# Designing a nanobody against ribonuclease VapC

The target was ribonuclease VapC from unclassified Betaproteobacteria: MKPTNDRVFIDTNVLVYLYSGDESAKKAAAISALGNGTACVTTQVLGELAHVLTKKFLLPTINVQAVVREVCDACEVHPVTPELIVAALRLREQYRYGFYDSLIIAGARMTGSAILYSEDMQHGQVIDGALTIQSPFAPAARQRQREYRVKARSAVKKPALRQSRR

The starting nanobody, numbered sequentially along its chain, was: QVQLVESGGGLVQAGGSLRLSCAASGYTLSNYIMGWFRQAPGKEREGVAAMLPLLGGQLYADSVKGRFTISRDKGKNTVYLQMDSLKPEDTATYYCAAWHLGSRPTPNVQWGQGTQVTVSS

Structure prediction before any mutation:
């Protein structure tokens, strides 16, 4: 046996790859990430997913609704609360991510997740000594092609991108 | 290059059933987000049913829930729409469509040519 009931938090950009038609290695890695523990998301992740599918990929409403429902069936879904927003502001100041990235990180911390899977954050970053941010696609990395954010960078200018990240 | 072809439409009396087929050539449907849509004259096209590739999640428009069922035959690379308890309001041209999410958002959609369903009272 074993006992593994670790939670893993899944960022929006990783979920999009579950439905990829032309990135089979990233799709397989995203599937593996969801299977690496109890998968968790927040309602922010669901909203970002819906926005990306609608605006970037131009899926009709019925298809986007179906994807959101499927993610809800496969993951624990946690609401964004006022307390989460307050926590995100601390994380933004301390780690210098943009606000919406910090809100994702806050969600991962508040769910007790050991790993946050995300393509667009710093692979290997440890938050509060308890949460490790990982790209499921490393080391090949997508890092970046262009941006990196070391924490401090928040440099952030991420364009509307939360939704386009990905 | 990639084609979707619907078939199975026709004239049917209210209360009857039809099964629409959407056959694909040039690619494997199991990797695609699939949908059935319909458009009656003078109306906007509306989504009827959706089916997802990975976990097979399905969703239906409220107007057809309980009466229509989407399904797939992987061996025949075909998606179906079983339509039961048909009503005159279901009269429309029905289309299937497939999306895959790739590096290019927009041209990743394929639409079929449409098949007419007419439900007489």

All structures and binding effects were computed rather than measured.

## Round 1: L52A/W99F

In the L52A/W99F variant, predicted recognition of the target improved over the starting design. In CDR2, Ala52 kept leucine's contacts with target Ala66 and Glu70 but lost Val67, which binder Ile33 picked up. In CDR3, Phe99 held target Pro60 and Asn63 but released target Leu59. The backbone hydrogen bond from binder Gly57 to target Glu70 gave way to one from binder Leu54. Smaller side chains may have let the loops settle against the helix, though neither substitution was tested alone. This variant became the reference.

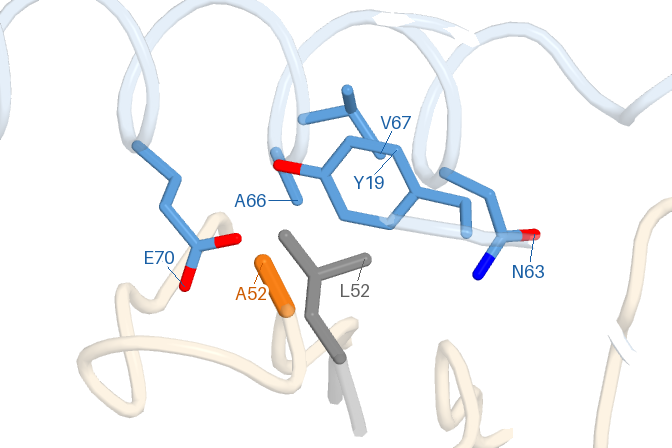
L52A beside target Tyr19, Asn63, Ala66, Val67 and Glu70, with the old side chain gray, the new one orange and target residues blue. Only one of the repeated predictions is pictured each time, with dashes for its possible hydrogen bonds; only those that persist from model to model count as bonds in the text.

## Round 2: P53V/T106L

Our calculations indicated that P53V/T106L strongly disfavored complex formation, leaving no reliable docked structure. In the reference, CDR2's Pro53 lay against target Tyr19, whereas CDR3's Thr106 had no lasting contact. Proline restricts the backbone, so losing it may have unsettled CDR2, but the two effects could not be separated.

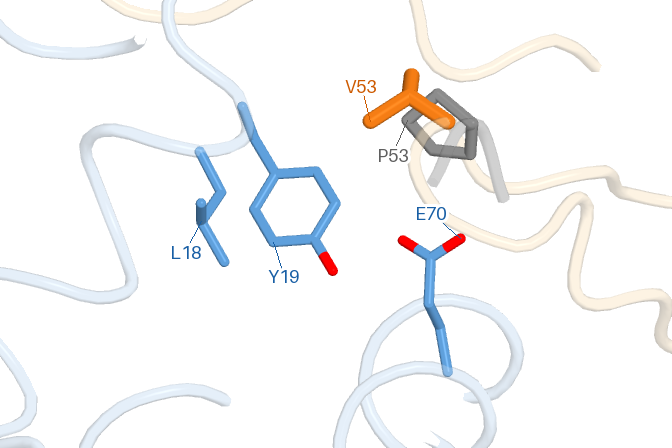
P53V with target Leu18, Tyr19 and Glu70.

## Round 3: N31K

N31K produced weaker predicted binding than the reference. Asn31, in CDR1, had made a backbone hydrogen bond to target Lys27, which the new lysine only grazed. Losing that bond may have been the cost, even though binder Phe99 regained target Leu59.

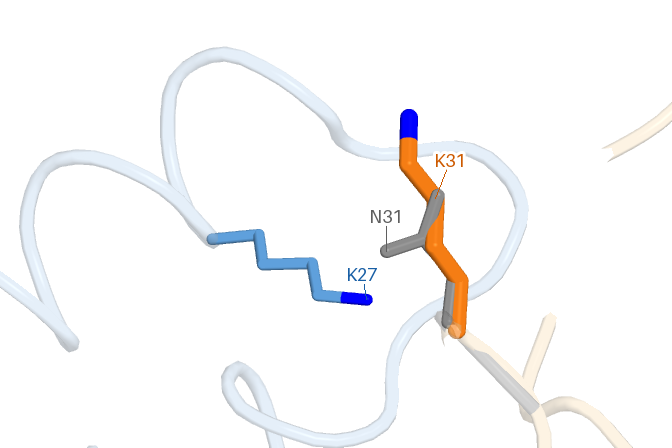
N31K with target Lys27.

## Round 4: A52L/L55G

In the A52L/L55G variant, modelled recognition was far poorer than in the reference, and no convincing complex emerged. Binder Leu55 had rested on target Glu70, Asp73 and Ala74, with a backbone hydrogen bond to Glu70. Glycine removed that side chain and probably loosened CDR2, while leucine returned bulk to position 52, facing target Ala66. Either could have contributed.

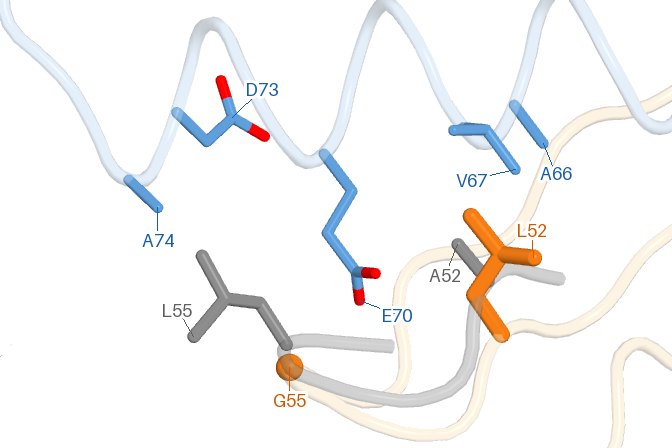
A52L/L55G with target Ala66, Val67, Glu70, Asp73 and Ala74.

## Round 5: L54P/P105I

Our calculations indicated that L54P/P105I heavily disfavored the complex, which could not be modelled with confidence. Binder Leu54 had nestled against target Leu18, Tyr19 and Glu70, its backbone hydrogen-bonded to Glu70. Proline lacks a backbone NH and cannot donate such a bond. That made L54P the likelier cause, since CDR3's Pro105 had no stable contact to lose.

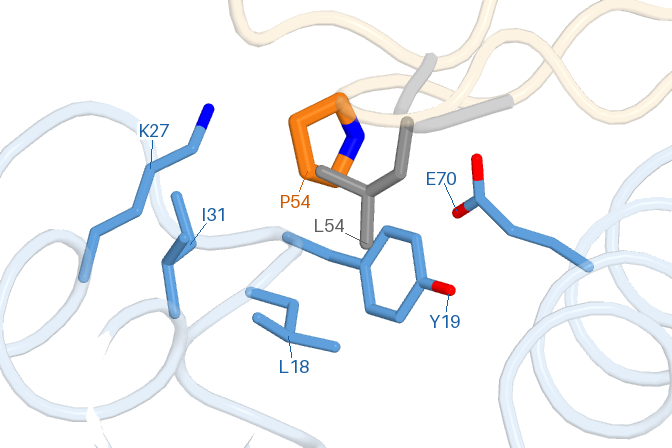
L54P with target Leu18, Tyr19, Lys27, Ile31 and Glu70.

## Round 6: I33S/F99L

What I33S/F99L produced was much weaker predicted binding than the reference. Ile33, in CDR1, had covered target Tyr19, Asn63 and Val67, whereas serine offered only a hydrogen bond to Asn63. Binder Leu99 kept phenylalanine's partners and added target Leu59. The contacts therefore pointed to lost hydrophobic cover at position 33, although removing the aromatic ring could also have mattered.

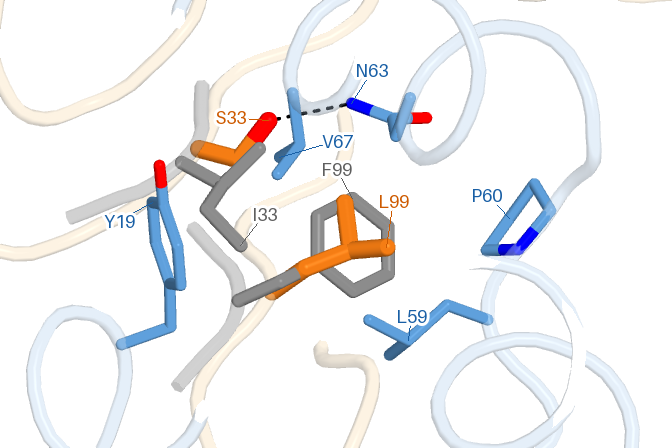
I33S/F99L with target Tyr19, Leu59, Pro60, Asn63 and Val67.

## Round 7: L101M/P105V

In the L101M/P105V variant, predicted recognition was poorer than in the reference. Like leucine, CDR3's Met101 sat among target Tyr19, Leu53, Phe57 and Leu59 and paired its backbone with those of Tyr19 and Gly21. It even added a backbone hydrogen bond to target Ser20. Binder Val105, like proline, found no regular partner. The contacts did not explain the decline.

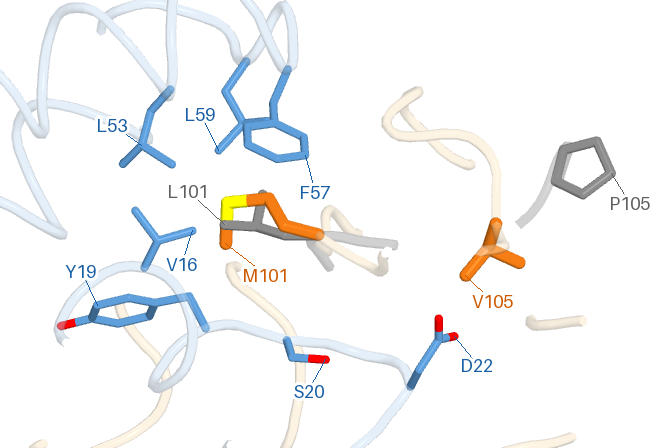
L101M/P105V with target Val16, Tyr19, Ser20, Asp22, Leu53, Phe57 and Leu59.

## Round 8: L54Y/L101I

Our calculations indicated that L54Y/L101I was roughly neutral toward complex formation, so the reference stayed. Binder Tyr54 preserved leucine's contacts and added a hydrogen bond to the backbone of target Leu18. Binder Ile101 kept its backbone pairing but traded target Leu53 and Leu59 for Val16 and Ser20. Both sites seemed to accept another large, mostly nonpolar residue, unless a gain had masked a loss.

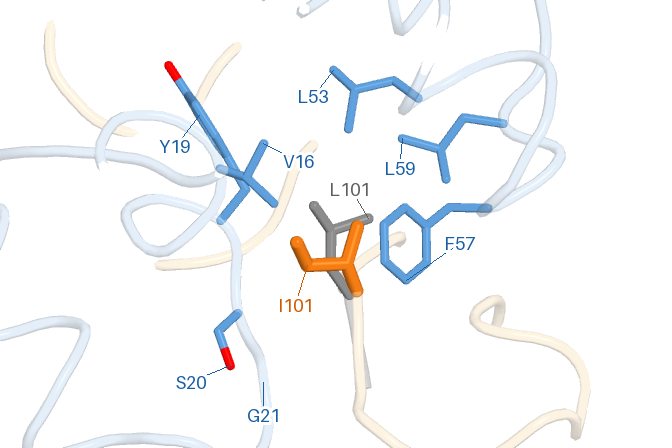
L101I with target Val16, Tyr19, Ser20, Gly21, Leu53, Phe57 and Leu59.

## Round 9: P105F/P107T

P105F/P107T produced tighter predicted binding and became the reference. Neither CDR3 proline had engaged the target consistently. Now Phe105 lay against target Val52, Lys56 and Phe57, and Thr107 hydrogen-bonded to the backbone of Phe57. An aromatic ring suits such a patch, including the hydrocarbon stem of lysine, and it apparently reached where valine had not. Together, the new contacts seemed to outweigh a lost hydrogen bond between binder Ser103 and target Asp22.

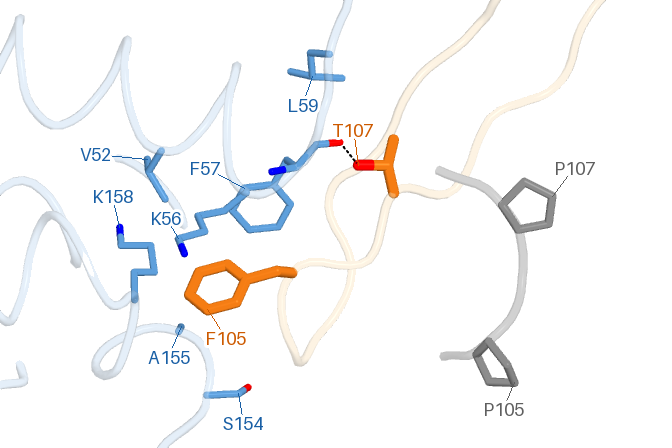
P105F/P107T near target Val52, Lys56, Phe57 and Leu59, with the old binder laid onto the new pose.

## Round 10: P53A/F105R

In the P53A/F105R variant, predicted recognition fell far below the reference, with no dependable binding geometry. Alanine replaced the rigid proline facing target Tyr19, and arginine put a positive charge where the binder's ring had touched target Lys56 and its hydrophobic neighbours. Both were plausible liabilities, and neither was isolated.

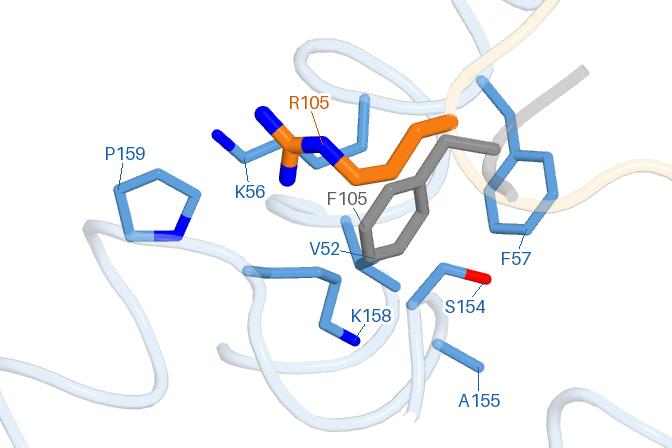
F105R near target Val52, Lys56 and Phe57, with the variant laid onto the earlier design's pose.

## Round 11: G57T

Our calculations indicated that G57T favored complex formation, and it was carried forward as the reference. Gly57, in CDR2, had merely brushed target Ala66 and Glu70. Threonine leaned on target Arg69 and Glu70 and hydrogen-bonded to Asp73, while binder Leu59 gained target Ile62. This lone substitution suggested that a small side chain with both a methyl and a hydroxyl suited the charged stretch of helix.

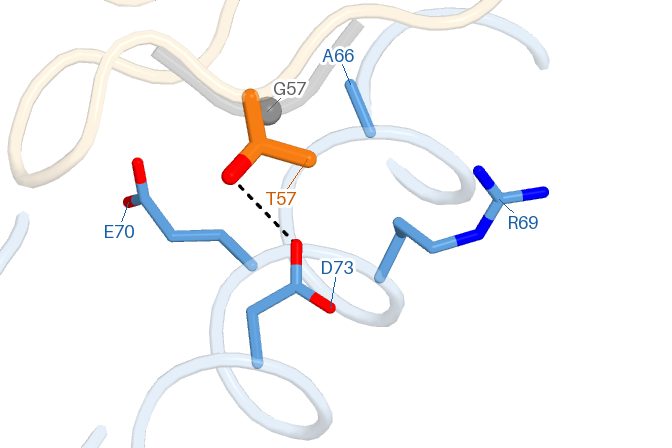
G57T with target Ala66, Arg69, Glu70 and Asp73.

## Round 12: T106Y

T106Y left predicted binding essentially unaltered, and the reference was retained. Both residues at this CDR3 position only skimmed target Phe57, so the ring apparently had little to bury. That tolerance also hinted that P53V had been the more damaging substitution in round 2.

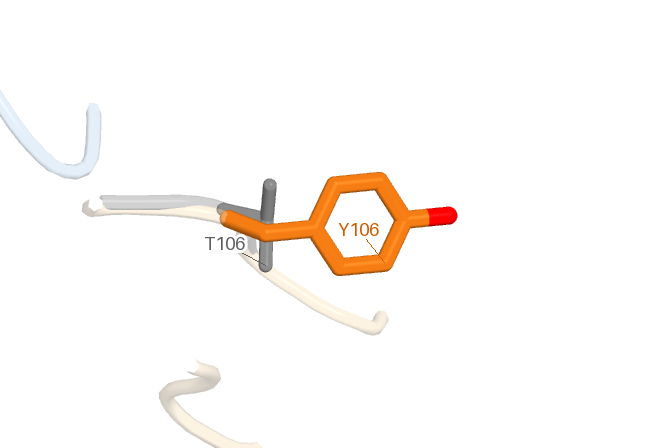
T106Y, with no target residue close enough to be drawn.

## Round 13: I33E/F99L

In the I33E/F99L variant, computed recognition was much poorer than in the reference. Binder Glu33 touched target Asn63 but gave up Tyr19 and Val67, and binder Leu99 lost target Pro60. Backbone hydrogen bonds also vanished from binder Met34 to target Asn63 and from binder Leu101 to target Tyr19. A carboxylate probably fitted this largely nonpolar site badly, though F99L was again present and could have shared the blame.

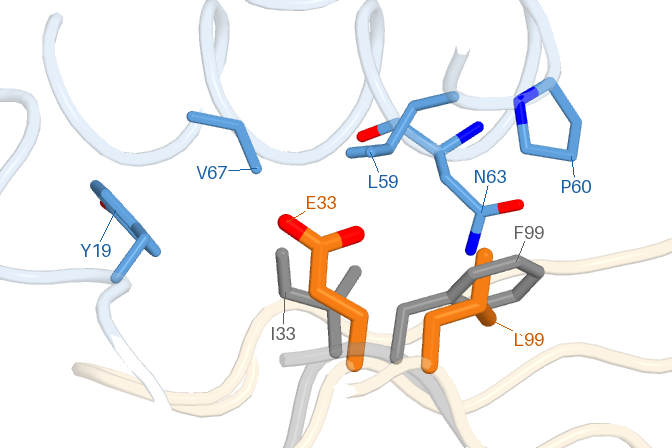
I33E/F99L with target Tyr19, Leu59, Pro60, Asn63 and Val67.

## Round 14: A52L/F105P

Our calculations indicated that A52L/F105P, which restored two starting residues, strongly disfavored complex formation relative to the reference. Binder Pro105 abandoned target Val52, Lys56 and Phe57. Binder Leu52 added target Tyr19, but Leu54 lost that contact, Ile33 lost target Val67, and Thr57 switched its hydrogen bond from target Asp73 to Glu70. The leucine seemed to crowd its neighbours, although its effect could not be separated from the loss of the ring.

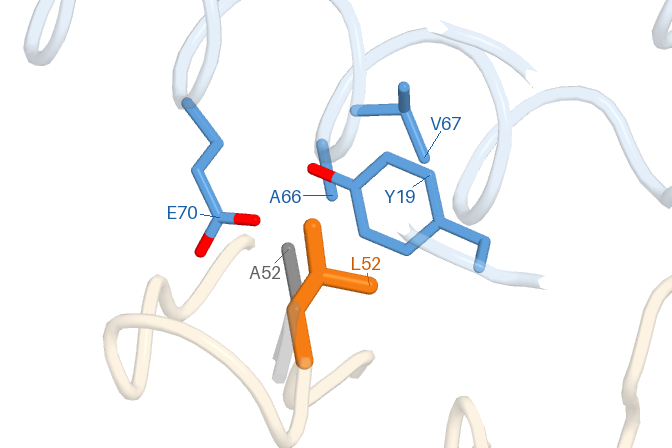
A52L with target Tyr19, Ala66, Val67 and Glu70.

## Round 15: I33L/G102E

What I33L/G102E produced was nearly unchanged predicted binding, leaving the reference in place. Binder Leu33 kept target Tyr19 and exchanged Asn63 and Val67 for target Leu59, consistent with a general preference for hydrophobic side chains there. In CDR3, Glu102 made contact with target Asp22, which glycine had hardly reached, but brought like charges together. Binder Thr57 also lost its bond to target Asp73. Gains and losses may have cancelled.

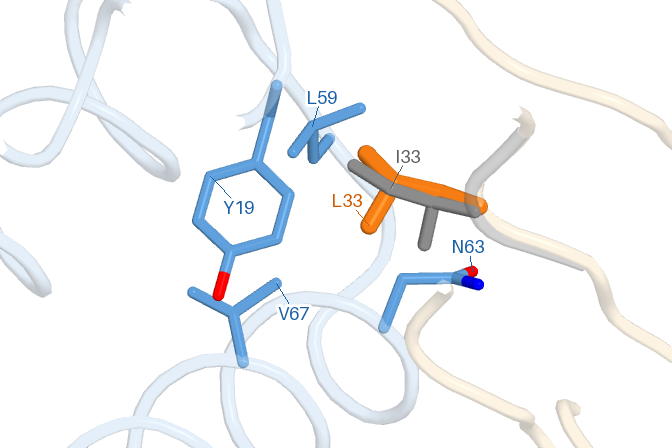
I33L near target Tyr19, Leu59, Asn63 and Val67, with the old binder laid onto the new pose.

## Round 16: N31R/L59F

In the N31R/L59F variant, predicted recognition was about equal to that of the reference, which was kept. In this reference, binder Asn31 scarcely met target Lys27, and arginine did likewise, so there was perhaps no longer a bond to lose. In CDR2, Phe59 retained target Gln65 and Ala66 and swapped Ile62 for Arg69, while binder Phe105 slipped off target Val52.

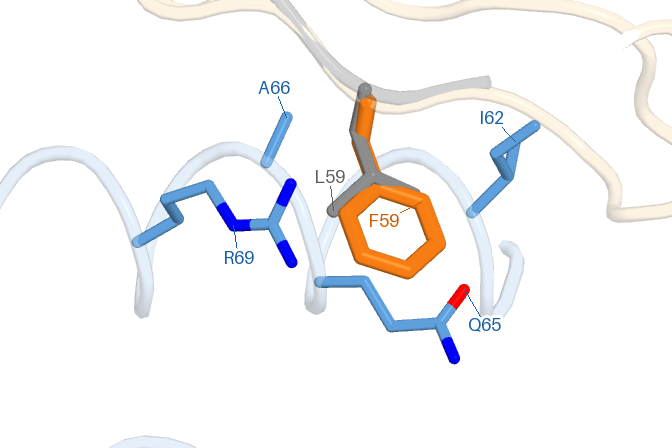
L59F with target Ile62, Gln65, Ala66 and Arg69.

## The best design

The best design, from round 11, carried L52A/G57T/W99F/P105F/P107T. It had a confidently modelled interface and was predicted to bind far better than the start.

Its sequence was: QVQLVESGGGLVQAGGSLRLSCAASGYTLSNYIMGWFRQAPGKEREGVAAMAPLLGTQLYADSVKGRFTISRDKGKNTVYLQMDSLKPEDTATYYCAAFHLGSRFTTNVQWGQGTQVTVSS

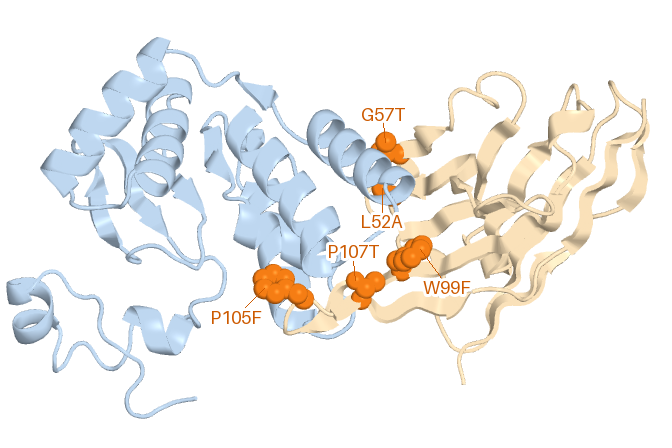
The final complex, with the target pale blue, the binder pale orange and side chains that differ from the start as orange spheres.

## What the predictions favored

Around target Tyr19, the predictions favored hydrophobic side chains at binder positions 33, 54 and 101, with backbone hydrogen bonds from 101 to target Tyr19 and Gly21. Binder Phe99 and framework Phe37 covered target Pro60.

Along the target helix from Ile62 to Ala74, they favored a small residue at binder position 52, a retained Leu55, threonine at 57 for target Asp73, and a CDR2 backbone free to hydrogen-bond to target Glu70. Near target Phe57, they favored an aromatic ring at binder position 105 together with threonine at 107. Extra bulk at 106 brought nothing.

The predictions argued against replacing binder Pro53 or adding a polar residue at 33, bulk at 52, proline at 54, glycine at 55, leucine at 99 or arginine at 105. Each of those warnings came from paired substitutions and remained an inference. Lysine at 31 was disfavored on its own, in a design where asparagine bonded to target Lys27.